Recognition of a short-chain dehydrogenase by a minibinder

A surface that combines a helix with a β-strand poses two chemical problems at once. The strand's backbone calls for hydrogen-bonding partners in the proper register, while the helix, with its mixture of nonpolar and charged side chains, calls for a complement in both shape and polarity. Here such a site, on a short-chain dehydrogenase from Poribacteria bacterium, is addressed by a 72-residue minibinder.

Target sequence: MDILHNNAGVLVIGNVTTISEADWDRSININLKSVYLVSKYAIPAMQKAGSGVIINTSSTAGISGGGGYSVYSASKAGIILLTQCMALDFAEQNIRVNAVCPGPTATSMILASTEDKQRTLNRWADELPIGRAGQPEDIAKAVAYLASEDAEFVTGTAFVVDGGRLLTGIGKRIAVDPN

Starting binder: MKKKMTKEVFKELKEEYKEKYGVDDVDGSELFLFILTYMDEEGFADEDLIVLVKLMDKYNDGNILDDVTIVR

Backbone model:
Amino acid sequence: MDILHNNAGVLVIGNVTTISEADWDRSININLKSVYLVSKYAIPAMQKAGSGVIINTSSTAGISGGGGYSVYSASKAGIILLTQCMALDFAEQNIRVNAVCPGPTATSMILASTEDKQRTLNRWADELPIGRAGQPEDIAKAVAYLASEDAEFVTGTAFVVDGGRLLTGIGKRIAVDPN
Amino acid sequence: MKKKMTKEVFKELKEEYKEKYGVDDVDGSELFLFILTYMDEEGFADEDLIVLVKLMDKYNDGNILDDVTIVR
């Protein structure tokens, strides 16, 4: 087994006083425990093959929290540190382990479930420094790079693919008059 | 008496999932994790992961390919 991409995820919105224990457990299990369980079964095959690459889908919400993202952010942050541990544990067996951290991305599932698709896309385009919403292809290209031989020196990283989103929510914005 | 991951075992576990959670429309991610947990508890072989992924792809509308991708 040469390449594993762990991409399971569910978004549960709420704070620690509003999220049910059942929704909390479901979120942790799907988002974080899945990485552990799948990797537990996949890594022995990579060890036998003498090489392997694992890409774990985290999120920018796993790097910087936000109101209402409690369990989601906790689970996605857990993936980042688990990635670091796996990278160190298996490097000697020629196994690289990295996280990809998407920002706002227009997946078909999200677009199919929102009545205000165009408004959401316009809002993201206005909010993101790069000027457009992310597409599934933007994330897929990053995963392909991390899986490729071009990334042979890359392991244990949280690879952000967010159109600049994290930079807009962390510090002060200074309006610069172009003229 | 250990079971091997087969089409029959997969379908039994899918029905157990539906009955346990009272659902007719099965979320692929939740089903996958339910079966993986069962496999870990029952001590299935590591090779059964690939079998499970193929069965999920064939008999659960291919939804697992969005959640887990394995390339040889």
């Amino acid at each position: 087994m040469d390449i594993l991409h762990n991409n399971a995820g569910v978004l549960v919105i709420g704070n620690v006083t509003t999220i049910s224990e059942a929704d909390w457990d479901r979120s942790i299990n799907i988002n974080l425990k899945s990485v552990y369980l799948v990797s537990k079964y996949a890594i022995p095959a990579m060890q036998k093959a003498g090489s392997g690459v694992i890409i774990n889908t985290s999120s920018t919400a796993g790097i910087s929290g936000g109101g209402g993202y409690s369990v989601y952010s906790a689970s996605k942050a857990g993936i980042i540190l688990l990635t670091q541990c796996m990278a160190l544990d298996f490097a000697e067996q020629n196994i690289r382990v990295n996280a990809v951290c998407p920002g706002p991305t227009a997946t078909s599932m999200i677009l199919a479930s929102t009545e205000d698709k165009q408004r959401t896309l316009n809002r993201w385009a206005d909010e993101l420094p790069i000027g457009r919403a992310g597409q599934p292809e933007d994330i897929a290209k990053a995963v392909a790079y991390l899986a490729s031989e071009d990334a042979e020196f890359v392991t244990g990283t949280a690879f952000v693919v967010d159109g600049g989103r994290l930079l807009t929510g962390i510090g002060k914005r200074i309006a610069v008059d172009p003229n | 008496m250990k079971k091997k991951m087969t089409k029959e075992v997969f379908k039994e576990l899918k029905e157990e999932y539906k009955e346990k959670y009272g659902v007719d429309d099965v979320d692929g991610s939740e089903l996958f994790l339910f079966i993986l947990t069962y496999m870990d508890e029952e001590g299935f072989a590591d090779e059964d992961l690939i079998v499970l992924v193929k069965l999920m792809d064939k008999y659960n509308d291919g939804n697992i390919l969005d959640d887990v991708t394995i390339v040889r």

All structures and binding outcomes described here are computed predictions, with no measured affinities behind them.

In the starting model, the binder's second helix lies along the target from Arg26 to Tyr41, and its third helix meets target Met1, Tyr41, Ala42 and Pro44. A loop and strand near the binder's C-terminus form backbone hydrogen bonds with the target between Asp2 and Ala8. Each design is made from, and compared with, the current lead, meaning the best design so far.

1. With T37E, predicted binding is essentially unchanged. Thr37, in the binder's second helix, only grazes target Lys33 and Leu37, whereas glutamate rests against Lys33 and forms a salt bridge. The cost of desolvating and ordering the two charges may cancel their attraction. The change is not kept.

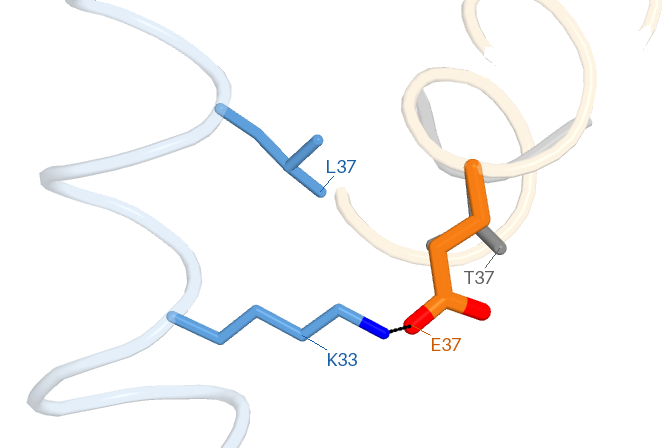
T37E is shown with the old side chain in gray, the new one in orange, and target Lys33 and Leu37 in blue. These views use one predicted model apiece and draw its polar contacts as dashes; the text goes by what most predictions agree on, which may be fewer bonds.

2. E47Q is predicted to be neutral. Glutamate and glutamine at this third-helix position both make only glancing contact with target Lys48, so the negative charge probably contributes little. The starting design remains the current lead.

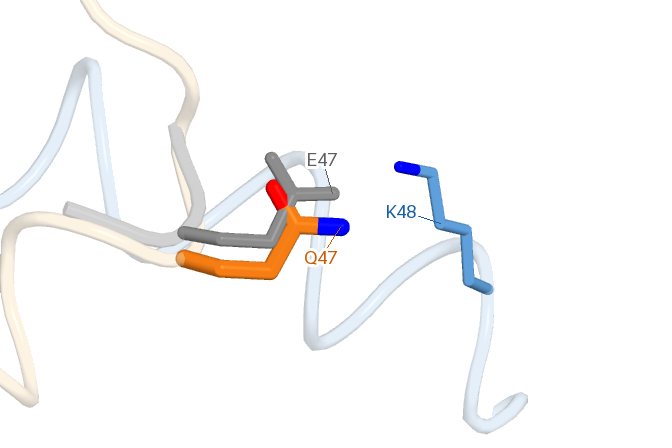
E47Q is shown beside target Lys48.

3. The design combining E30Q, L33V and D67L ranks higher and becomes the current lead. In the second helix, Gln30 stays against target Arg26 but gives up the salt bridge, and Val33 keeps target Asn29 and Ile30 while losing Ser34. In the loop, Leu67 retains aspartate's backbone hydrogen bonds to target Asn7 and Ala8 and its packing against Ala8, although binder Val68 loses contact with target Val38. Replacing a carboxylate beside a nonpolar residue plausibly helps, but the three contributions cannot be separated.

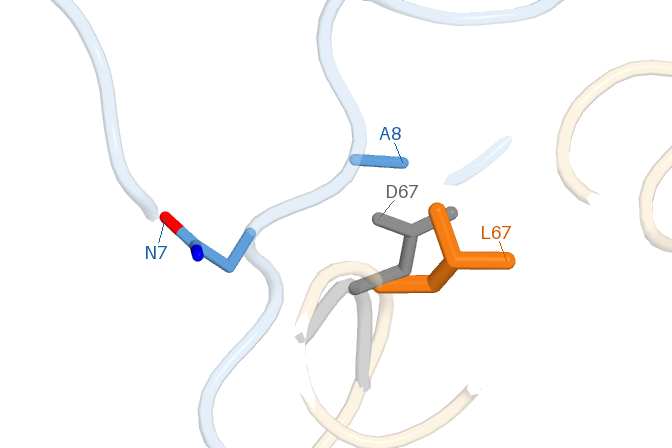
D67L is shown with target Asn7 and Ala8.

4. S29A improves predicted binding and is carried forward. Both side chains sit in the second helix against target Ile30, and a methyl group probably suits that hydrocarbon neighbor better than a hydroxyl that must shed water. The gain comes even though binder Gln30 eases away from target Arg26.

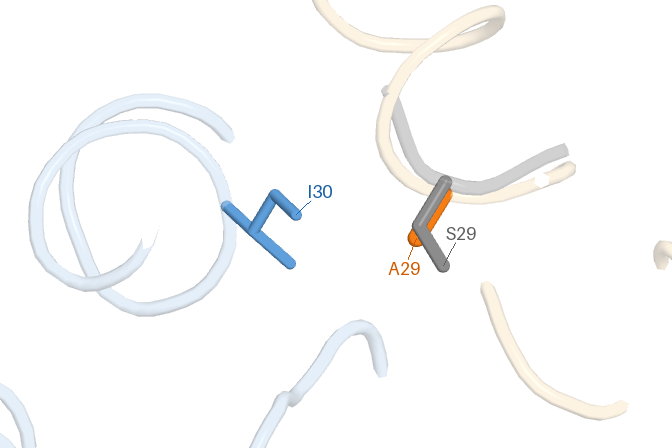
S29A is shown beside target Ile30.

5. Together, V33S, L49M and T69S are expected to give a much weaker binder. In the current lead, Val33 contacts target Asn29 and Ile30, third-helix Leu49 nestles among target Val38, Tyr41 and Ala42, and the backbone of Thr69 pairs with target His5. The variant cannot be placed reliably on the target. Lost nonpolar packing is a possible cause, but no single change can be blamed.

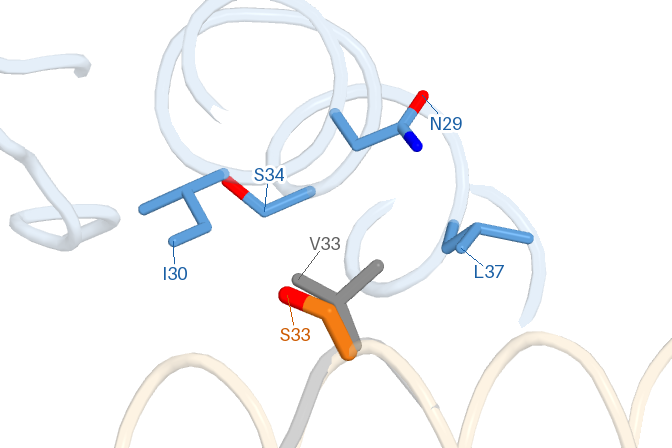
V33S is laid onto the earlier design's pose, with target Asn29, Ile30, Ser34 and Leu37.

6. I70F reduces predicted binding. Ile70, in the binder's strand, lightly brushes target Ile3 and Leu4. Phenylalanine extends that loose contact to Met1 and Asp2 without settling against any of them, and binder Gln30 returns to target Arg26. These contacts do not explain the loss.

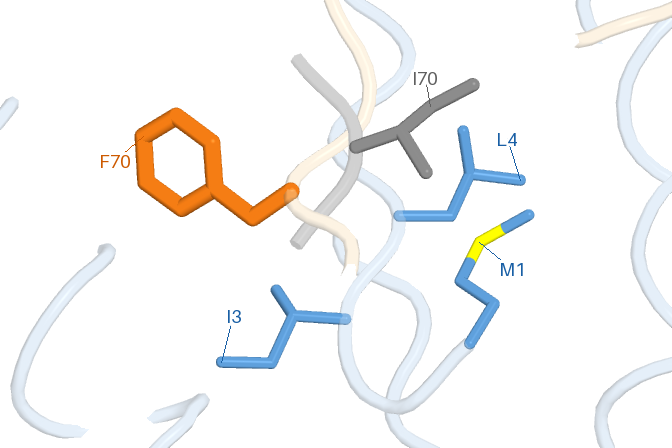
I70F is shown with target Met1, Ile3 and Leu4.

7. A design with A29L, Q30W and L49I ranks far lower. Leu29 still meets target Ile30, and Trp30 spreads over target Arg26, Asn29 and Ile30, where glutamine makes little contact. Ile49, however, keeps only target Tyr41, losing Val38 and Ala42. Either crowding along the second helix or poorer packing from the third could be responsible.

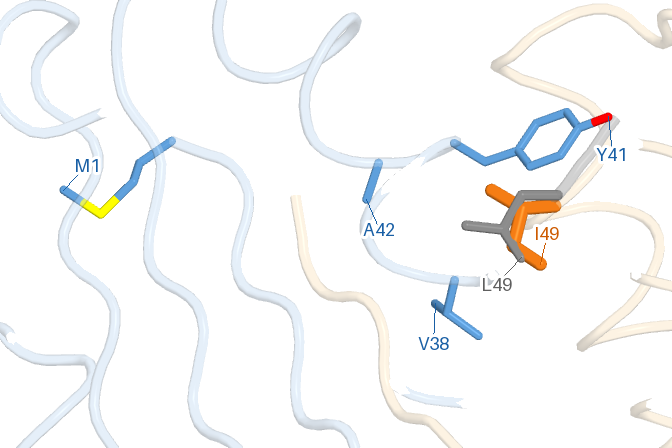
L49I is shown with target Met1, Val38, Tyr41 and Ala42.

8. G28S is predicted to be beneficial and joins the current lead. Neither residue, early in the second helix, has a lasting contact with the target, but nearby binder Gln30 regains its packing against target Arg26. The effect is presumably indirect: serine is less flexible than glycine and may steady this end of the helix.

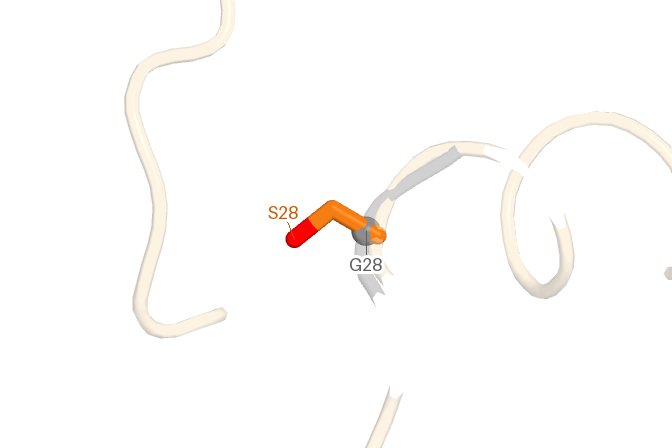
G28S is shown with no target residue near enough to be drawn.

9. With F32Y, D40Y and D46L, predicted binding is greatly reduced. In the second helix, residue 32 shifts from target Val38 to Ala8, and Tyr40 forfeits the salt bridge to target Lys40 while keeping aspartate's other contacts. In the third, residue 46 trades target Pro44 for Met1, Tyr41 and Ala45. Binder Leu36 gains target Val38, but binder Val33, Met39 and Leu49 lose their packing against target Ser34, Tyr41 and Val38, respectively. Such scattered losses suggest that the combination disturbs how the helices are seated.

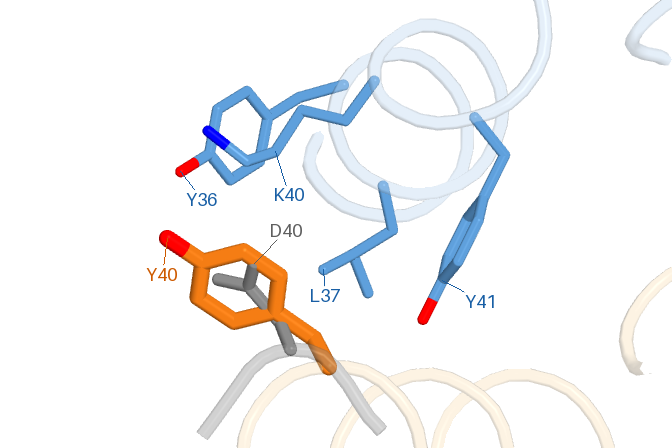
D40Y is shown with target Tyr36, Leu37, Lys40 and Tyr41.

10. L36A is predicted to be strongly deleterious. Leu36 projects from the middle of the second helix onto target Leu37, and with alanine there, no dependable bound arrangement emerges. That the removal of three carbons does so much suggests that this leucine is a hydrophobic anchor.

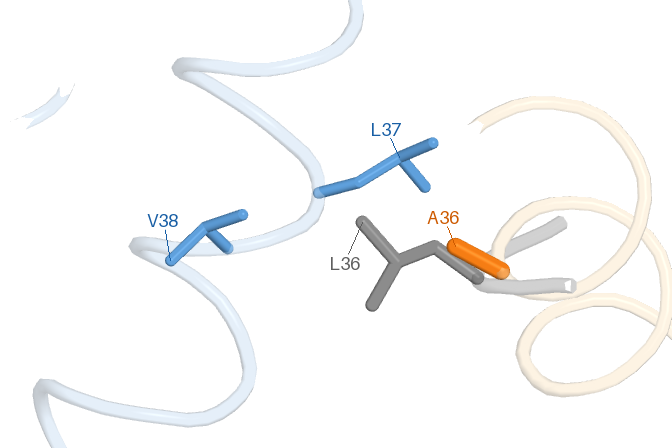
L36A is shown with target Leu37 and Val38.

11. The combination of A29E, L36F and A45G ranks far lower. The current lead sets Ala29 against target Ile30, Leu36 against target Leu37, and loop residue Ala45 at the edge of target Tyr41, whereas the variant's placement is uncertain. A charge beside isoleucine, an oversized ring and a looser loop are all possible causes.

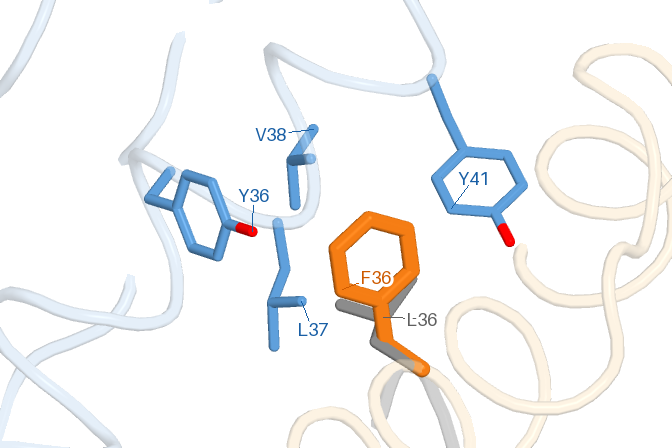
L36F is laid onto the earlier design's pose, with target Tyr36, Leu37, Val38 and Tyr41.

12. V33Y is expected to make a much weaker binder. Valine fits against target Asn29, Ile30 and Ser34. Tyrosine keeps only Asn29 of these, reaching instead to target Leu37 and Lys33 and forming a hydrogen bond with the lysine. Binder Gln30 and Leu36 also pick up target Ile30 and Val38, respectively. The added contacts apparently cannot replace the close fit of a compact side chain.

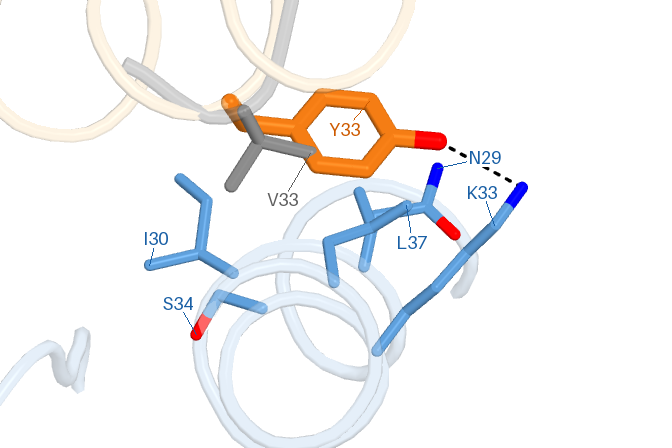
V33Y is shown with target Asn29, Ile30, Lys33, Ser34 and Leu37.

13. L67F sharply reduces predicted binding. Phenylalanine preserves the loop's backbone hydrogen bonds to target Asn7 and Ala8 and still lies against Ala8, so the contacts leave the result unexplained. The rigid ring may be harder to accommodate than leucine.

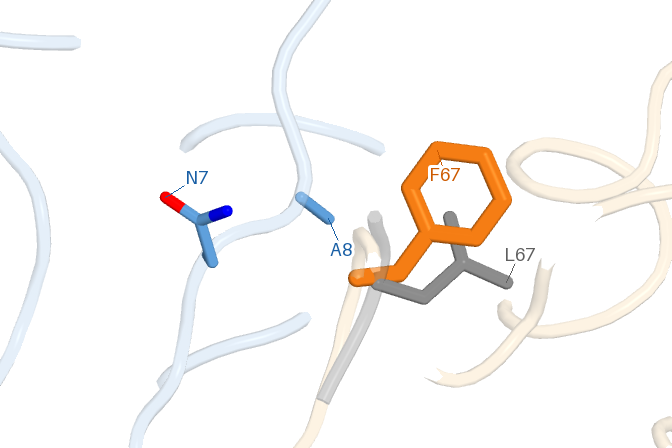
L67F is shown with target Asn7 and Ala8.

14. The A45S design ranks lower. Either residue in this binder loop only skims target Tyr41, but with serine, binder Asp46 moves from target Pro44 to the target's own Ala45, and binder Leu49 loses target Ala42. The loop may therefore matter by positioning the third helix.

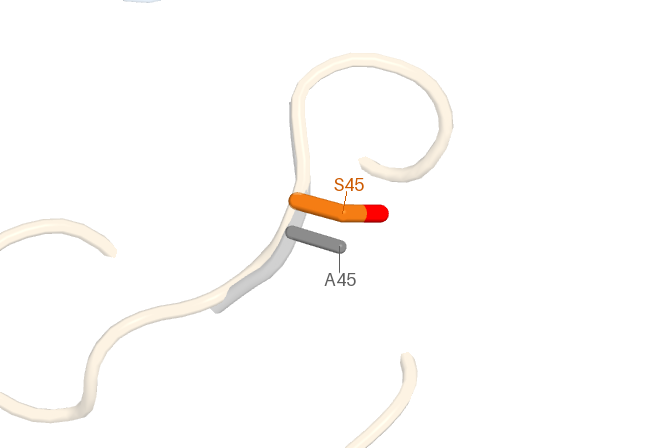
A45S is shown with no target residue close enough to be drawn.

15. Q30N is predicted to be deleterious. Gln30 lies against target Arg26, whereas asparagine scarcely reaches either that arginine or target Ile30. Since the amide is conserved, the loss probably reflects a side chain that is one methylene shorter.

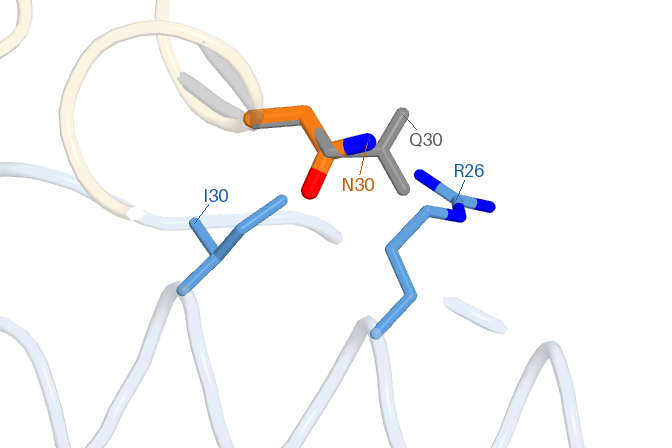
Q30N is shown with target Arg26 and Ile30.

16. With L36V, predicted binding is greatly reduced. Valine still meets target Leu37 and adds Tyr41, while binder Val68 gains target Val38 and binder Leu49 loses target Ala42. Nonpolar character alone seems insufficient: the shorter, β-branched valine may fill the space less well, and it is generally less favorable in a helix.

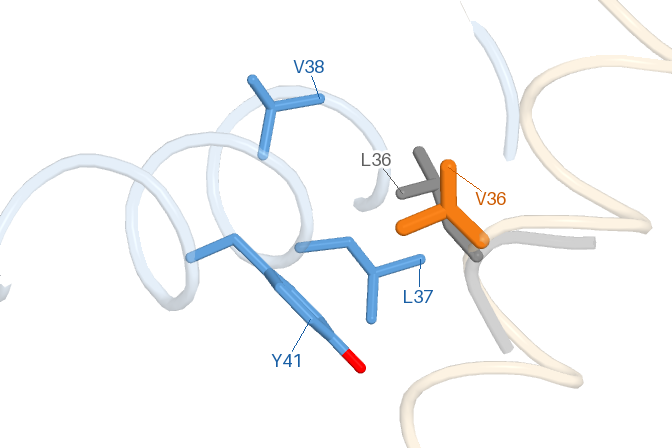
L36V is shown with target Leu37, Val38 and Tyr41.

17. L67V is expected to give a weaker binder. The backbone hydrogen bonds to target Asn7 and Ala8 persist, as does the packing against Ala8, and binder Glu47 even gains a salt bridge to target Lys48. The contacts offer no clear cause, but together with L67F the result suggests a preference for leucine's size and shape.

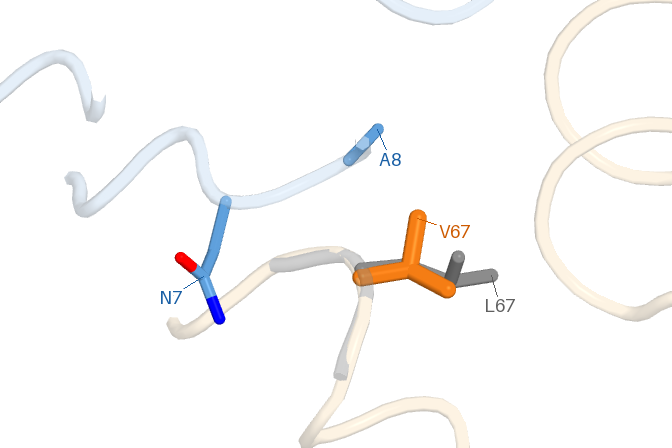
L67V is shown with target Asn7 and Ala8.

The best design overall is design 8, which carries G28S, S29A, E30Q, L33V and D67L. It ranks far higher than the starting binder, and its interface is predicted with confidence.

Final sequence: MKKKMTKEVFKELKEEYKEKYGVDDVDSAQLFVFILTYMDEEGFADEDLIVLVKLMDKYNDGNILDLVTIVR

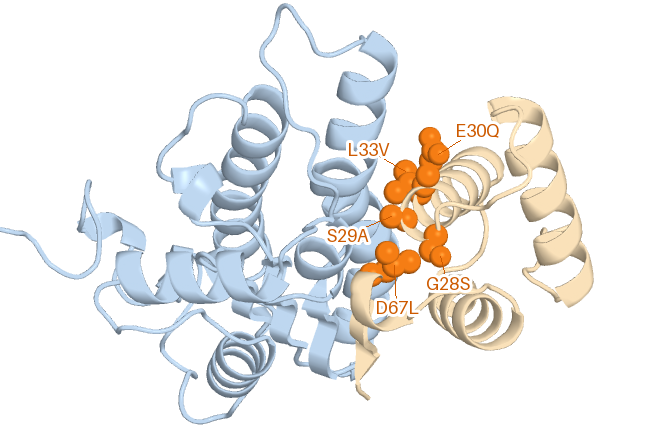
The final complex is shown with the target in pale blue, the binder in pale orange, and the side chains that differ from the start as orange spheres.

Against the target's helix, the predictions favor nonpolar side chains of closely matched size. The clearest cases are binder Leu36 against target Leu37, where neither alanine nor valine substitutes, and a compact Val33 against target Asn29, Ile30 and Ser34. Nearby, they favor binder Ala29 over serine beside target Ile30, Gln30 over asparagine beside target Arg26, and Ser28 over glycine just outside the interface.

The modelled interface also rests on binder Phe32 against target Val38, binder Leu49 among target Val38, Tyr41 and Ala42, and a salt bridge from binder Asp40 to target Lys40. These positions are altered only in combinations, so their individual importance is less certain. Along the target's strand and the loop after it, binder Leu67, Thr69 and Val71 supply backbone hydrogen bonds, with leucine preferred to valine or phenylalanine at 67.

The predictions argue against aromatic replacements at binder positions 33, 67 and 70 and against serine at 45, and they show no reward for an extra salt bridge from position 37. On this surface, they favor a close fit over simply adding contacts.